# Side-chain swaps in a minibinder against a CoA-binding domain protein

A tyrosine on one of the target's helices stood out at the binding site, flanked by a loop of valines and proline and by a helical surface bearing lysines. The target was a CoA-binding domain protein from Syntrophobotulus glycolicus, possibly a single domain of it, and the binder had 79 residues. All structures and binding outcomes described here were computed, and none was measured.

Target sequence: MELTSLEQEKNNFLQLRKIAVVGASNNRGKYGNIVFRKLKDKGYEVYGLNPHTDTIEGDKCYHNFCDLPSNVEGAVFVVPPEATQEAVKKAYESGIRSFWMQPGAEENQAINFCSQNGASCISGSCILVALNK

Starting binder sequence: EEEEEEEDSAFNRRMDRVMRRIKREYMAEIRERFGDDIAERARRAVKEEEEKTGSIGIAVVKLIDIFEELEEEEEAAQQ

Folding the sequences together gives this model.
């Protein structure tokens, strides 16, 4: 958990191509939409996850991790901590190994799960800032 | 549709607080590197975006974009 290690994990995440946004939303004022749109603007192949919505910004929205393409590489969590705790194991089971928990979405058991299973986990940083260098 | 989720409200408030901190940091950096006039124009643009959209999140993304543009212009001016 060294400072240089965190910067390396952030750089590794930002070099991915296929990213799921957990908590994606059609409400453009919500952070799940803001993050979704920013990632698309930066050229990522973005997959929205929301159990209550069938489309996000005109794209198909997925309800479960098992519905995602098997080659999705990373997930950004834009949900309350309880939802992060529930979702991180399912994301891992679907093959995802790189996770970014937005401020307010961090959950200690989820972070420990990542460490114990060798998954990369970023917390304490906002991806909206990191995407702009 | 009616907003309802209290957990989502707490999460959004946490993210809003983070975005306001980021705004202060970017505004300070713009003022330091590019001067008061540019900083004031950026501040007004962010305020207008927040008023128009109702979202500090969208407004701060705009501020970050403005900063990136300023850096690009500064780099180009060194040519």
């Amino acid at each position: 958990m060294e400072l240089t290690s965190l910067e390396q994990e952030k750089n590794n995440f930002l070099q991915l191509r296929k990213i799921a946004v957990v908590g994606a939303s059609n409400n453009r004022g919500k952070y799940g939409n803001i993050v979704f749109r920013k990632l698309k603007d930066k050229g990522y192949e973005v997959y929205g996850l929301n159990p209550h919505t069938d489309t996000i910004e005109g794209d198909k929205c997925y309800h479960n991790f098992c519905d995602l393409p098997s080659n999705v590489e990373g997930a950004v969590f834009v949900v309350p901590p309880e939802a992060t705790q529930e979702a991180v194991k399912k994301a891992y089971e679907s093959g995802i190994r790189s996770f970014w928990m937005q401020p307010g979405a961090e959950e200690n058991q989820a972070i420990n799960f990542c460490s114990q299973n060798g998954a990369s986990c970023i917390s304490g940083s906002c991806i909206l800032v990191a995407l702009n260098k | 549709e009616e907003e309802e989720e209290e957990e989502d409200s707490a999460f959004n408030r946490r993210m809003d607080r983070v975005m306001r901190r980021i705004k202060r940091e970017y505004m300070a950096e713009i003022r330091e590197r590019f001067g008061d006039d540019i900083a004031e124009r950026a501040r007004r643009a962010v305020k207008e975006e927040e008023e128009k959209t109702g979202s500090i999140g969208i407004a701060v993304v705009k501020l970050i974009d403005i900063f990136e543009e300023l850096e690009e212009e500064e780099e180009a001016a060194q040519q």

On binder helix 1, Met15, Asp16 and Met19 gathered around that tyrosine, target Tyr31, while Phe11 lay against the target loops containing Pro80 and Gly104. Binder helix 3 covered target Ile34, Leu128 and Val129 and formed salt bridges to Lys38 and Lys42. Each trial was made from and compared with the baseline, the best design up to that point.

## Trial 1: D8K and I56V

With D8K and I56V, predicted affinity was essentially unchanged. Binder Asp8 had grazed target Lys30 and Pro80, and Lys8 grazed only Pro80. Binder position 56 stayed at the fringe of target Tyr31, which gained a hydrogen bond from the backbone of binder Gly57. Neither swap was kept.

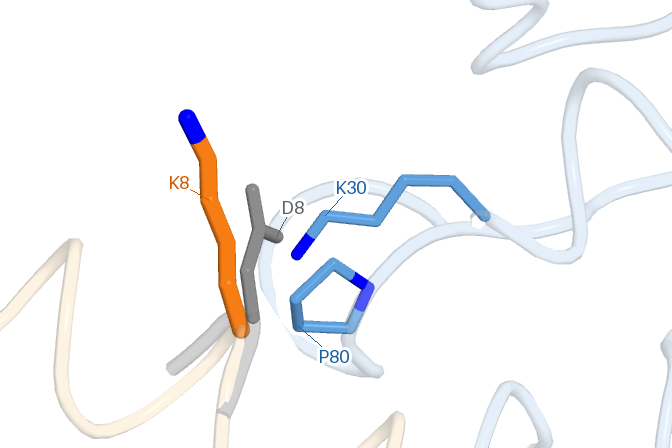
D8K beside target Lys30 and Pro80, with the old side chain gray, the new one orange and target residues blue. Only one of the repeated predictions is pictured each time, with dashes for its possible hydrogen bonds; the text counts only contacts that most of the models share.

## Trial 2: I64T and E68K

Predicted affinity fell with I64T and E68K. Binder Thr64 hydrogen-bonded to target Asn132 but lost the isoleucine's contact with Val129. Binder Lys68 gave up the glutamate's salt bridge to target Lys42 and hydrogen bond to Asn132, and helix 1 also shed some packing. Both the charge reversal and the reduced nonpolar contact may have contributed, and the baseline stood.

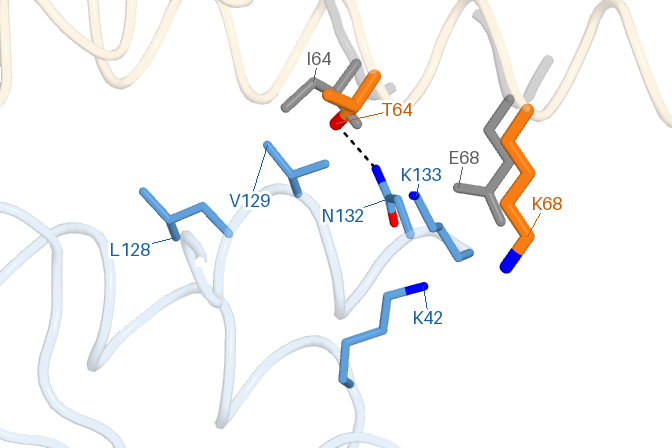
I64T and E68K with target Lys42, Leu128, Val129, Asn132 and Lys133.

## Trial 3: F11W and M15Y

The variant with F11W and M15Y was predicted to bind far more weakly. Binder Trp11 met the same loop residues as phenylalanine had. Binder Tyr15 kept target Tyr31 and exchanged contact with Pro103 for a hydrogen bond to Gln102, while binder Glu7 left target Pro80. These contacts did not explain so large a drop, though the bulky indole may have fitted poorly. The pair was discarded.

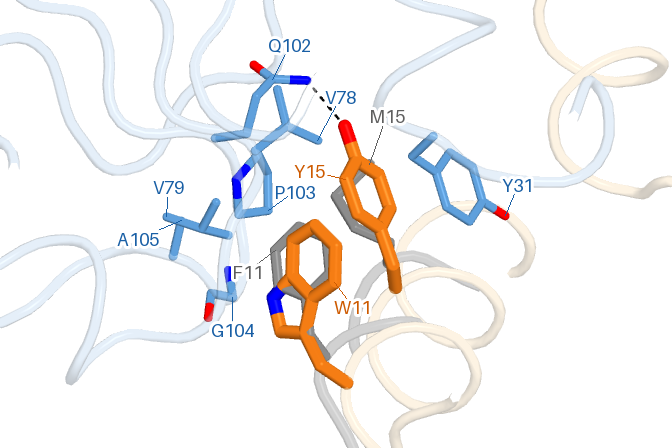
F11W and M15Y among target Tyr31, Val78, Val79 and Gln102 through Ala105.

## Trial 4: S55E and I58H

S55E and I58H had a strongly negative predicted effect. In a binder loop, Glu55 rested against target Gly29, which serine had only brushed. Binder His58 retained contact with target Ile34 and added a hydrogen bond to the backbone of Arg28. Placing polar groups near a nonpolar side chain possibly cost more than that bond returned, and both swaps were dropped.

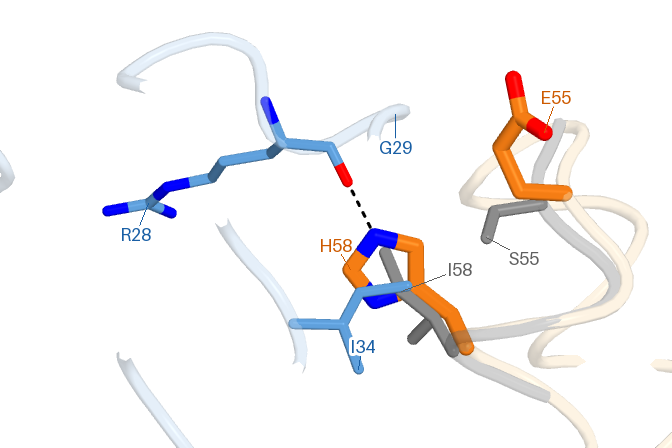
I58H and S55E near target Arg28, Gly29 and Ile34.

## Trial 5: F11H and M15W

F11H and M15W lowered predicted affinity sharply. Binder His11 held target Val79 and Pro80 but lost Val78, Gly104 and Ala105. Binder Trp15 added target Val78 and Gln102 to the methionine's partners, and binder Asn12 reached target Tyr31. The polar histidine may have suited the loops poorly, or the tryptophan may have crowded it. The baseline was retained.

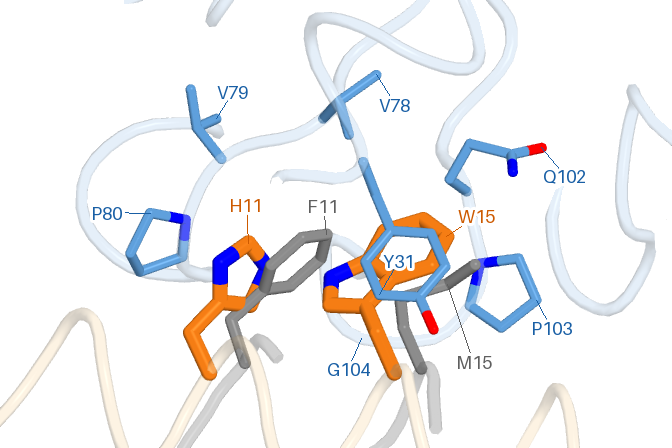
F11H and M15W with target Tyr31, Val78 through Pro80 and Gln102 through Gly104.

## Trial 6: F11M and M15Y

The variant with F11M and M15Y was predicted to bind more tightly and became the baseline. Binder Met11 kept the phenylalanine's contacts except target Ala105. Binder Tyr15 retained target Tyr31 and Pro103, added Cys126 and hydrogen-bonded to Gln102. Binder Met19 and Ile22 lost target Leu128 and Cys126, respectively.

This design differed from the trial 3 variant only at position 11, so methionine was clearly favored over tryptophan alongside Tyr15. Its flexible chain plausibly filled the space between the loops while leaving the tyrosine room to settle.

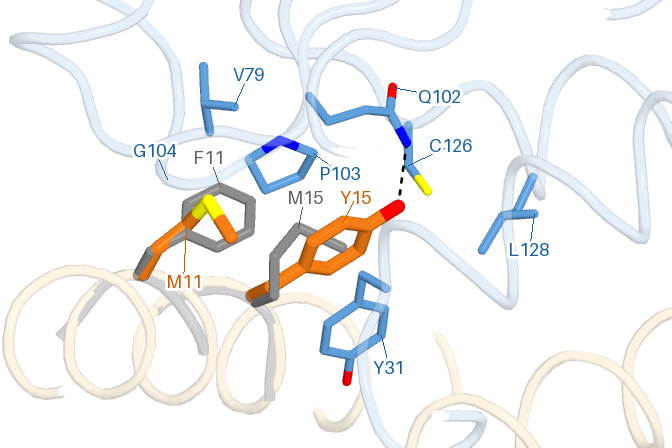
F11M and M15Y against target Tyr31, Val79, Gln102, Pro103, Gly104, Cys126 and Leu128.

## Trial 7: D16E and E68A

Predicted affinity fell steeply after D16E and E68A, which were not kept. In the baseline, binder Asp16 hydrogen-bonded to target Tyr31 and binder Glu68 paired with target Lys42. The variant could not be placed reliably on the target. Alanine could form no salt bridge, and the longer acid at position 16 may have misaligned the hydrogen bond.

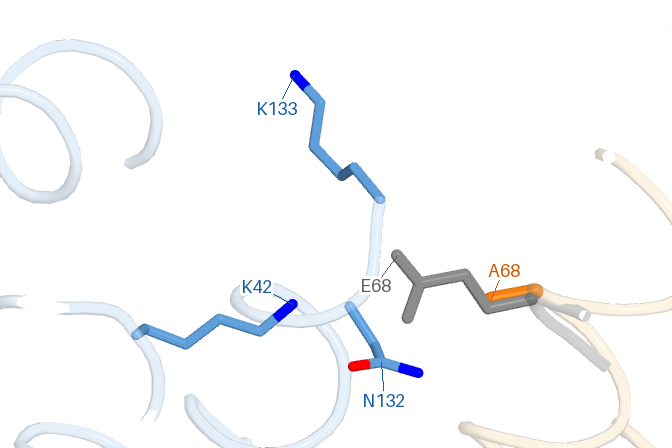
E68A near target Lys42, Asn132 and Lys133.

## Trial 8: E7G and I58V

The predicted effect of E7G and I58V was neutral, so the baseline remained. Binder Gly7 lost most of the glutamate's contact with target Pro80 but also removed a negative charge close to target Glu82, and the two effects may have cancelled. Binder Val58 leaned on target Ile34 as isoleucine had.

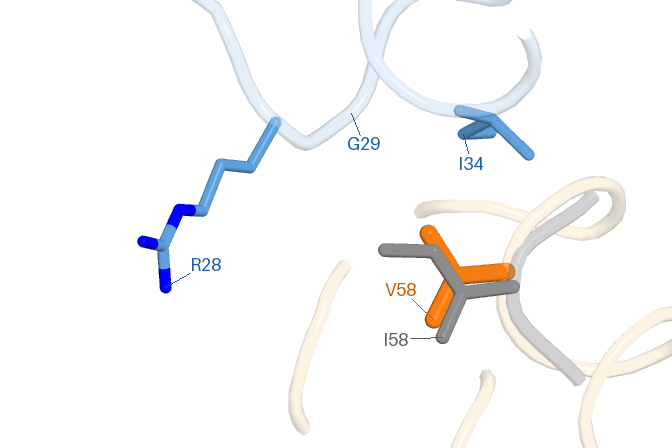
I58V beside target Arg28, Gly29 and Ile34.

## Trial 9: S55Q and V61Y

S55Q and V61Y gave a design predicted to bind much more weakly, and it was set aside. Binder Ser55 had made only glancing contacts, whereas Val61 sat against target Leu128. No dependable binding geometry emerged for the variant. A tyrosine ring may have been too large for the valine's space, although the glutamine's share was unknown.

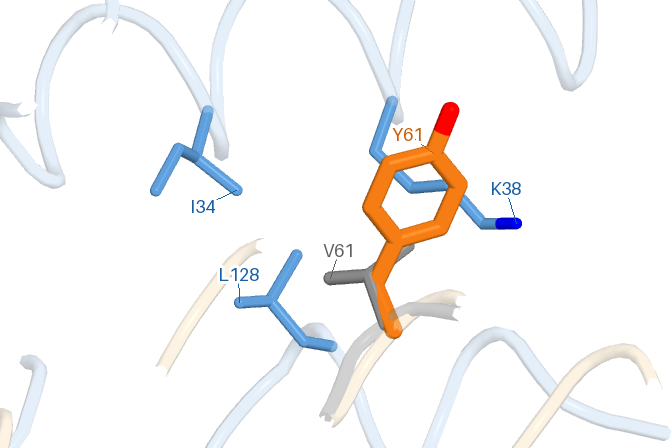
V61Y laid onto the earlier design's pose, with target Ile34, Lys38 and Leu128.

## Trial 10: V18I and E68R

For V18I and E68R, the predicted effect was strongly negative. Binder Ile18 preserved the valine's contact with target Pro103. Binder Arg68 lost the salt bridge to target Lys42 and merely skimmed Asn132. A positive charge facing a lysine seemed the likelier cause, but the swaps were not tested separately. Neither was carried forward.

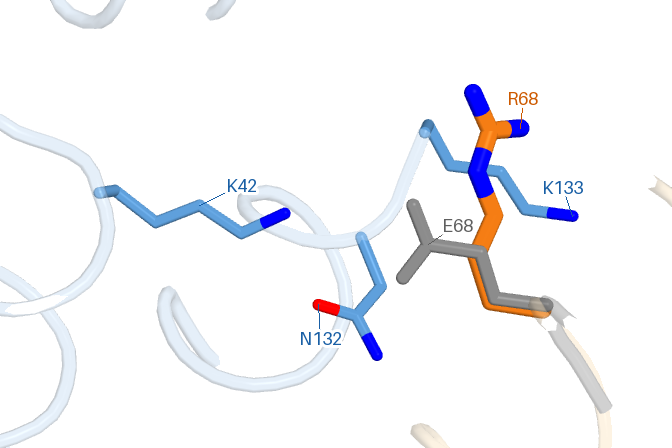
E68R with target Lys42, Asn132 and Lys133.

## Trial 11: E4W and Y15F

Predicted affinity held about level with E4W and Y15F, leaving the baseline in place. Binder Trp4 traded a hydrogen bond to target His52 for faint contacts around Pro80. Binder Phe15 lost the hydrogen bond to target Gln102 but kept the ring's packing and added Leu128. Binder Glu7, Asp8 and Met19 also gained contacts. The tyrosine hydroxyl thus appeared dispensable here, perhaps because extra packing compensated.

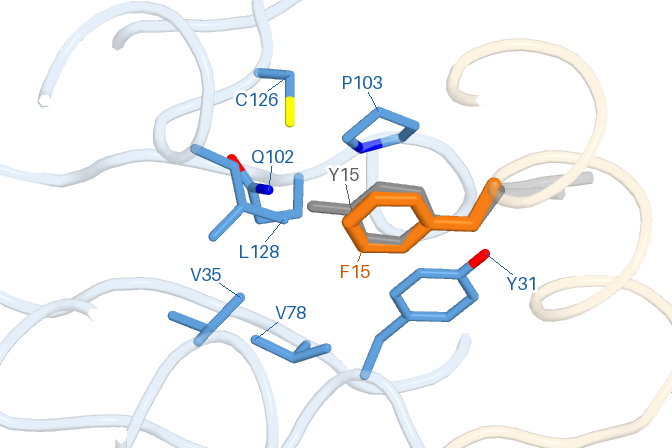
Y15F among target Tyr31, Val35, Val78, Gln102, Pro103, Cys126 and Leu128.

## Trial 12: Y15H and I22Y

With Y15H and I22Y, the design was predicted to bind more weakly and was not adopted. Binder His15 still hydrogen-bonded to target Gln102 but no longer packed against it or Cys126. Binder Tyr22 picked up target Cys126 while keeping Val129. Read with trial 11, this suggested that a larger, less polar ring at position 15 mattered more than the hydrogen bond, though Tyr22 may have carried its own cost.

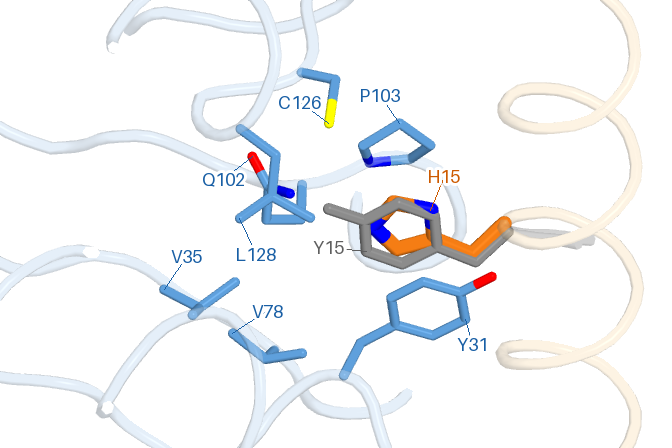
Y15H with target Tyr31, Gln102, Pro103, Cys126 and their neighbors.

## Trial 13: D16F and E68Y

D16F and E68Y brought a large fall in predicted affinity and were rejected. Aromatic rings replaced the binder acids that had engaged target Tyr31 and Lys42. The resulting complex was too uncertain to yield contacts, so the loss of those polar pairings was only a plausible explanation.

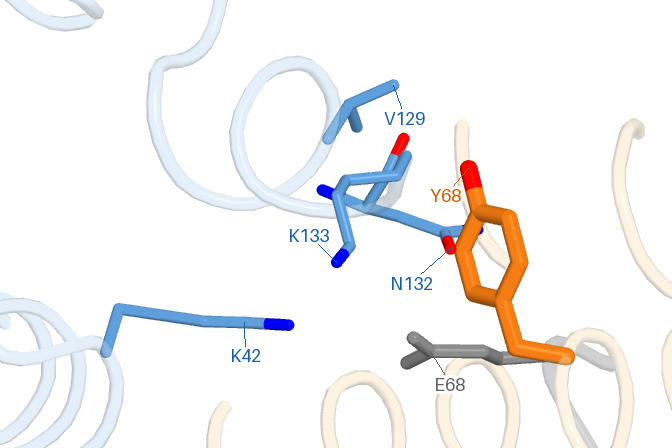
E68Y superimposed on the earlier design's pose, with target Lys42, Val129, Asn132 and Lys133.

## Trial 14: R14M and E68W

The combination of R14M and E68W was predicted to bind far more weakly, and the baseline stood. Binder Arg14 had rested on target Gly104, and binder Glu68 had bridged to target Lys42. The variant's position on the target was unresolved. Its outcome matched the other removals of Glu68, although a cost from Met14 could not be excluded.

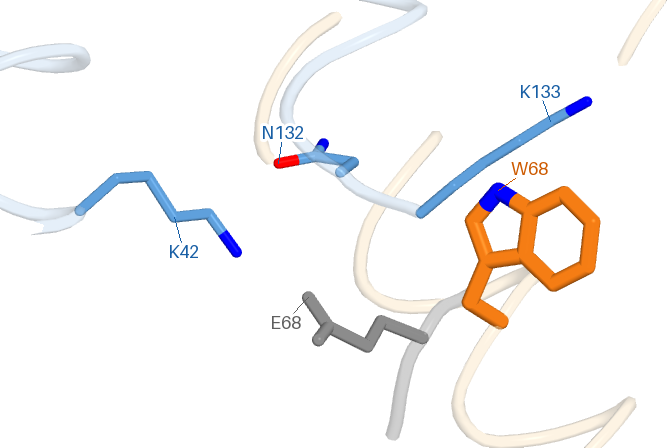
E68W beside target Lys42, Asn132 and Lys133.

## Trial 15: D8F and I64L

Predicted affinity rose with D8F and I64L, and both entered the baseline. Binder Asp8 had by then formed a salt bridge with target Lys30, which Phe8 exchanged for packing against target Val79 and Pro80. Binder Leu64 kept target Val129 and Asn132, reached Leu128 and gained a backbone hydrogen bond to Asn132. Wider nonpolar coverage probably helped, but neither swap could be credited alone.

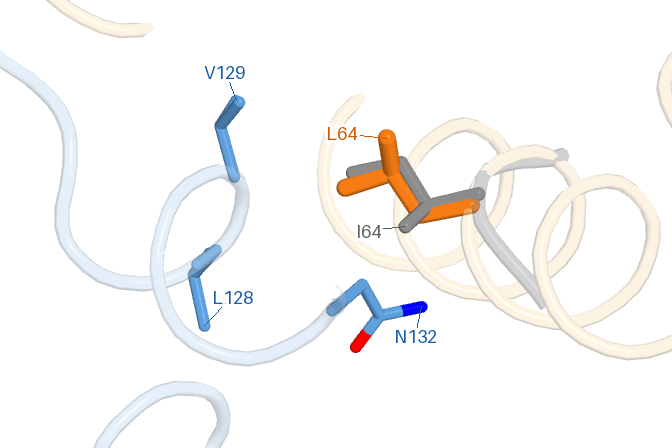
I64L against target Leu128, Val129 and Asn132.

## Trial 16: E6P and R14Y

E6P and R14Y made little difference to predicted affinity and were not retained. Binder position 6 had no persistent contact before or after. Binder Tyr14 lost the salt bridge that arginine made to target Glu106 in this baseline, but added Pro103 to its contact with Gly104, possibly an even exchange.

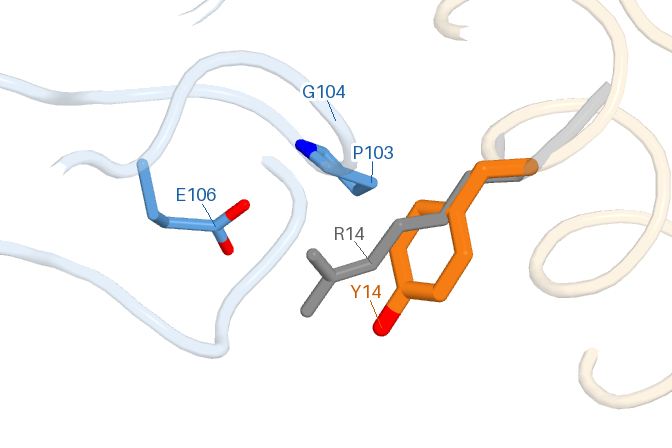
R14Y near target Pro103, Gly104 and Glu106.

## Trial 17: E3D and I58V

The predicted effect of E3D and I58V was negligible, and the baseline was kept. Neither acid at binder position 3 engaged the target consistently. Binder Val58 again preserved the contact with target Ile34, suggesting that isoleucine's extra carbon added little.

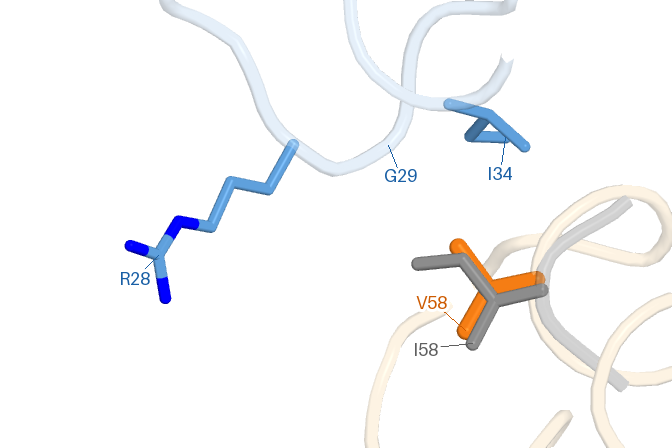
I58V with target Arg28, Gly29 and Ile34.

## The resulting design

The best design overall carried D8F, F11M, M15Y and I64L. It was predicted to bind more tightly than the starting design, and its interface was modelled with confidence.

Final binder sequence: EEEEEEEFSAMNRRYDRVMRRIKREYMAEIRERFGDDIAERARRAVKEEEEKTGSIGIAVVKLLDIFEELEEEEEAAQQ

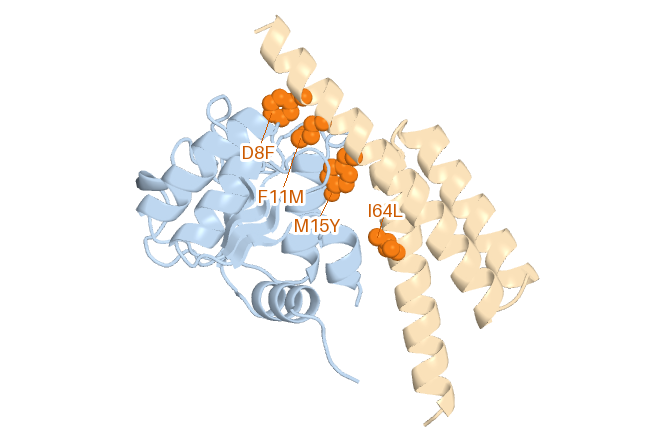
The whole final complex, with the target pale blue, the binder pale orange and the side chains from D8F, F11M, M15Y and I64L as orange spheres.

## What the predictions favored

On binder helix 1, the predictions favored a flexible methionine at position 11, against target Val78 through Pro80, together with a six-membered aromatic ring at position 15, among target Tyr31, Pro103 and Cys126. Either tyrosine or phenylalanine appeared to serve. Binder Phe8 extended the nonpolar cover over target Val79 and Pro80, and binder Asp16 supplied a hydrogen bond to target Tyr31.

On binder helix 3, they favored aliphatic side chains: isoleucine or valine at 58 against target Ile34, valine at 61 against target Leu128, and leucine at 64 across target Leu128, Val129 and Asn132. Acids at binder positions 65 and 68 complemented target Lys38 and Lys42. Asp65 was never varied, whereas every variant lacking Glu68 had lower predicted affinity, though each carried a second swap.

The predictions argued against tryptophan at binder position 11 beside Tyr15, and against losing the acid at 68. With less certainty, because the swaps came in pairs, they also disfavored histidine at 11, 15 or 58, tryptophan at 15, a bulky ring at 61 and replacement of Asp16.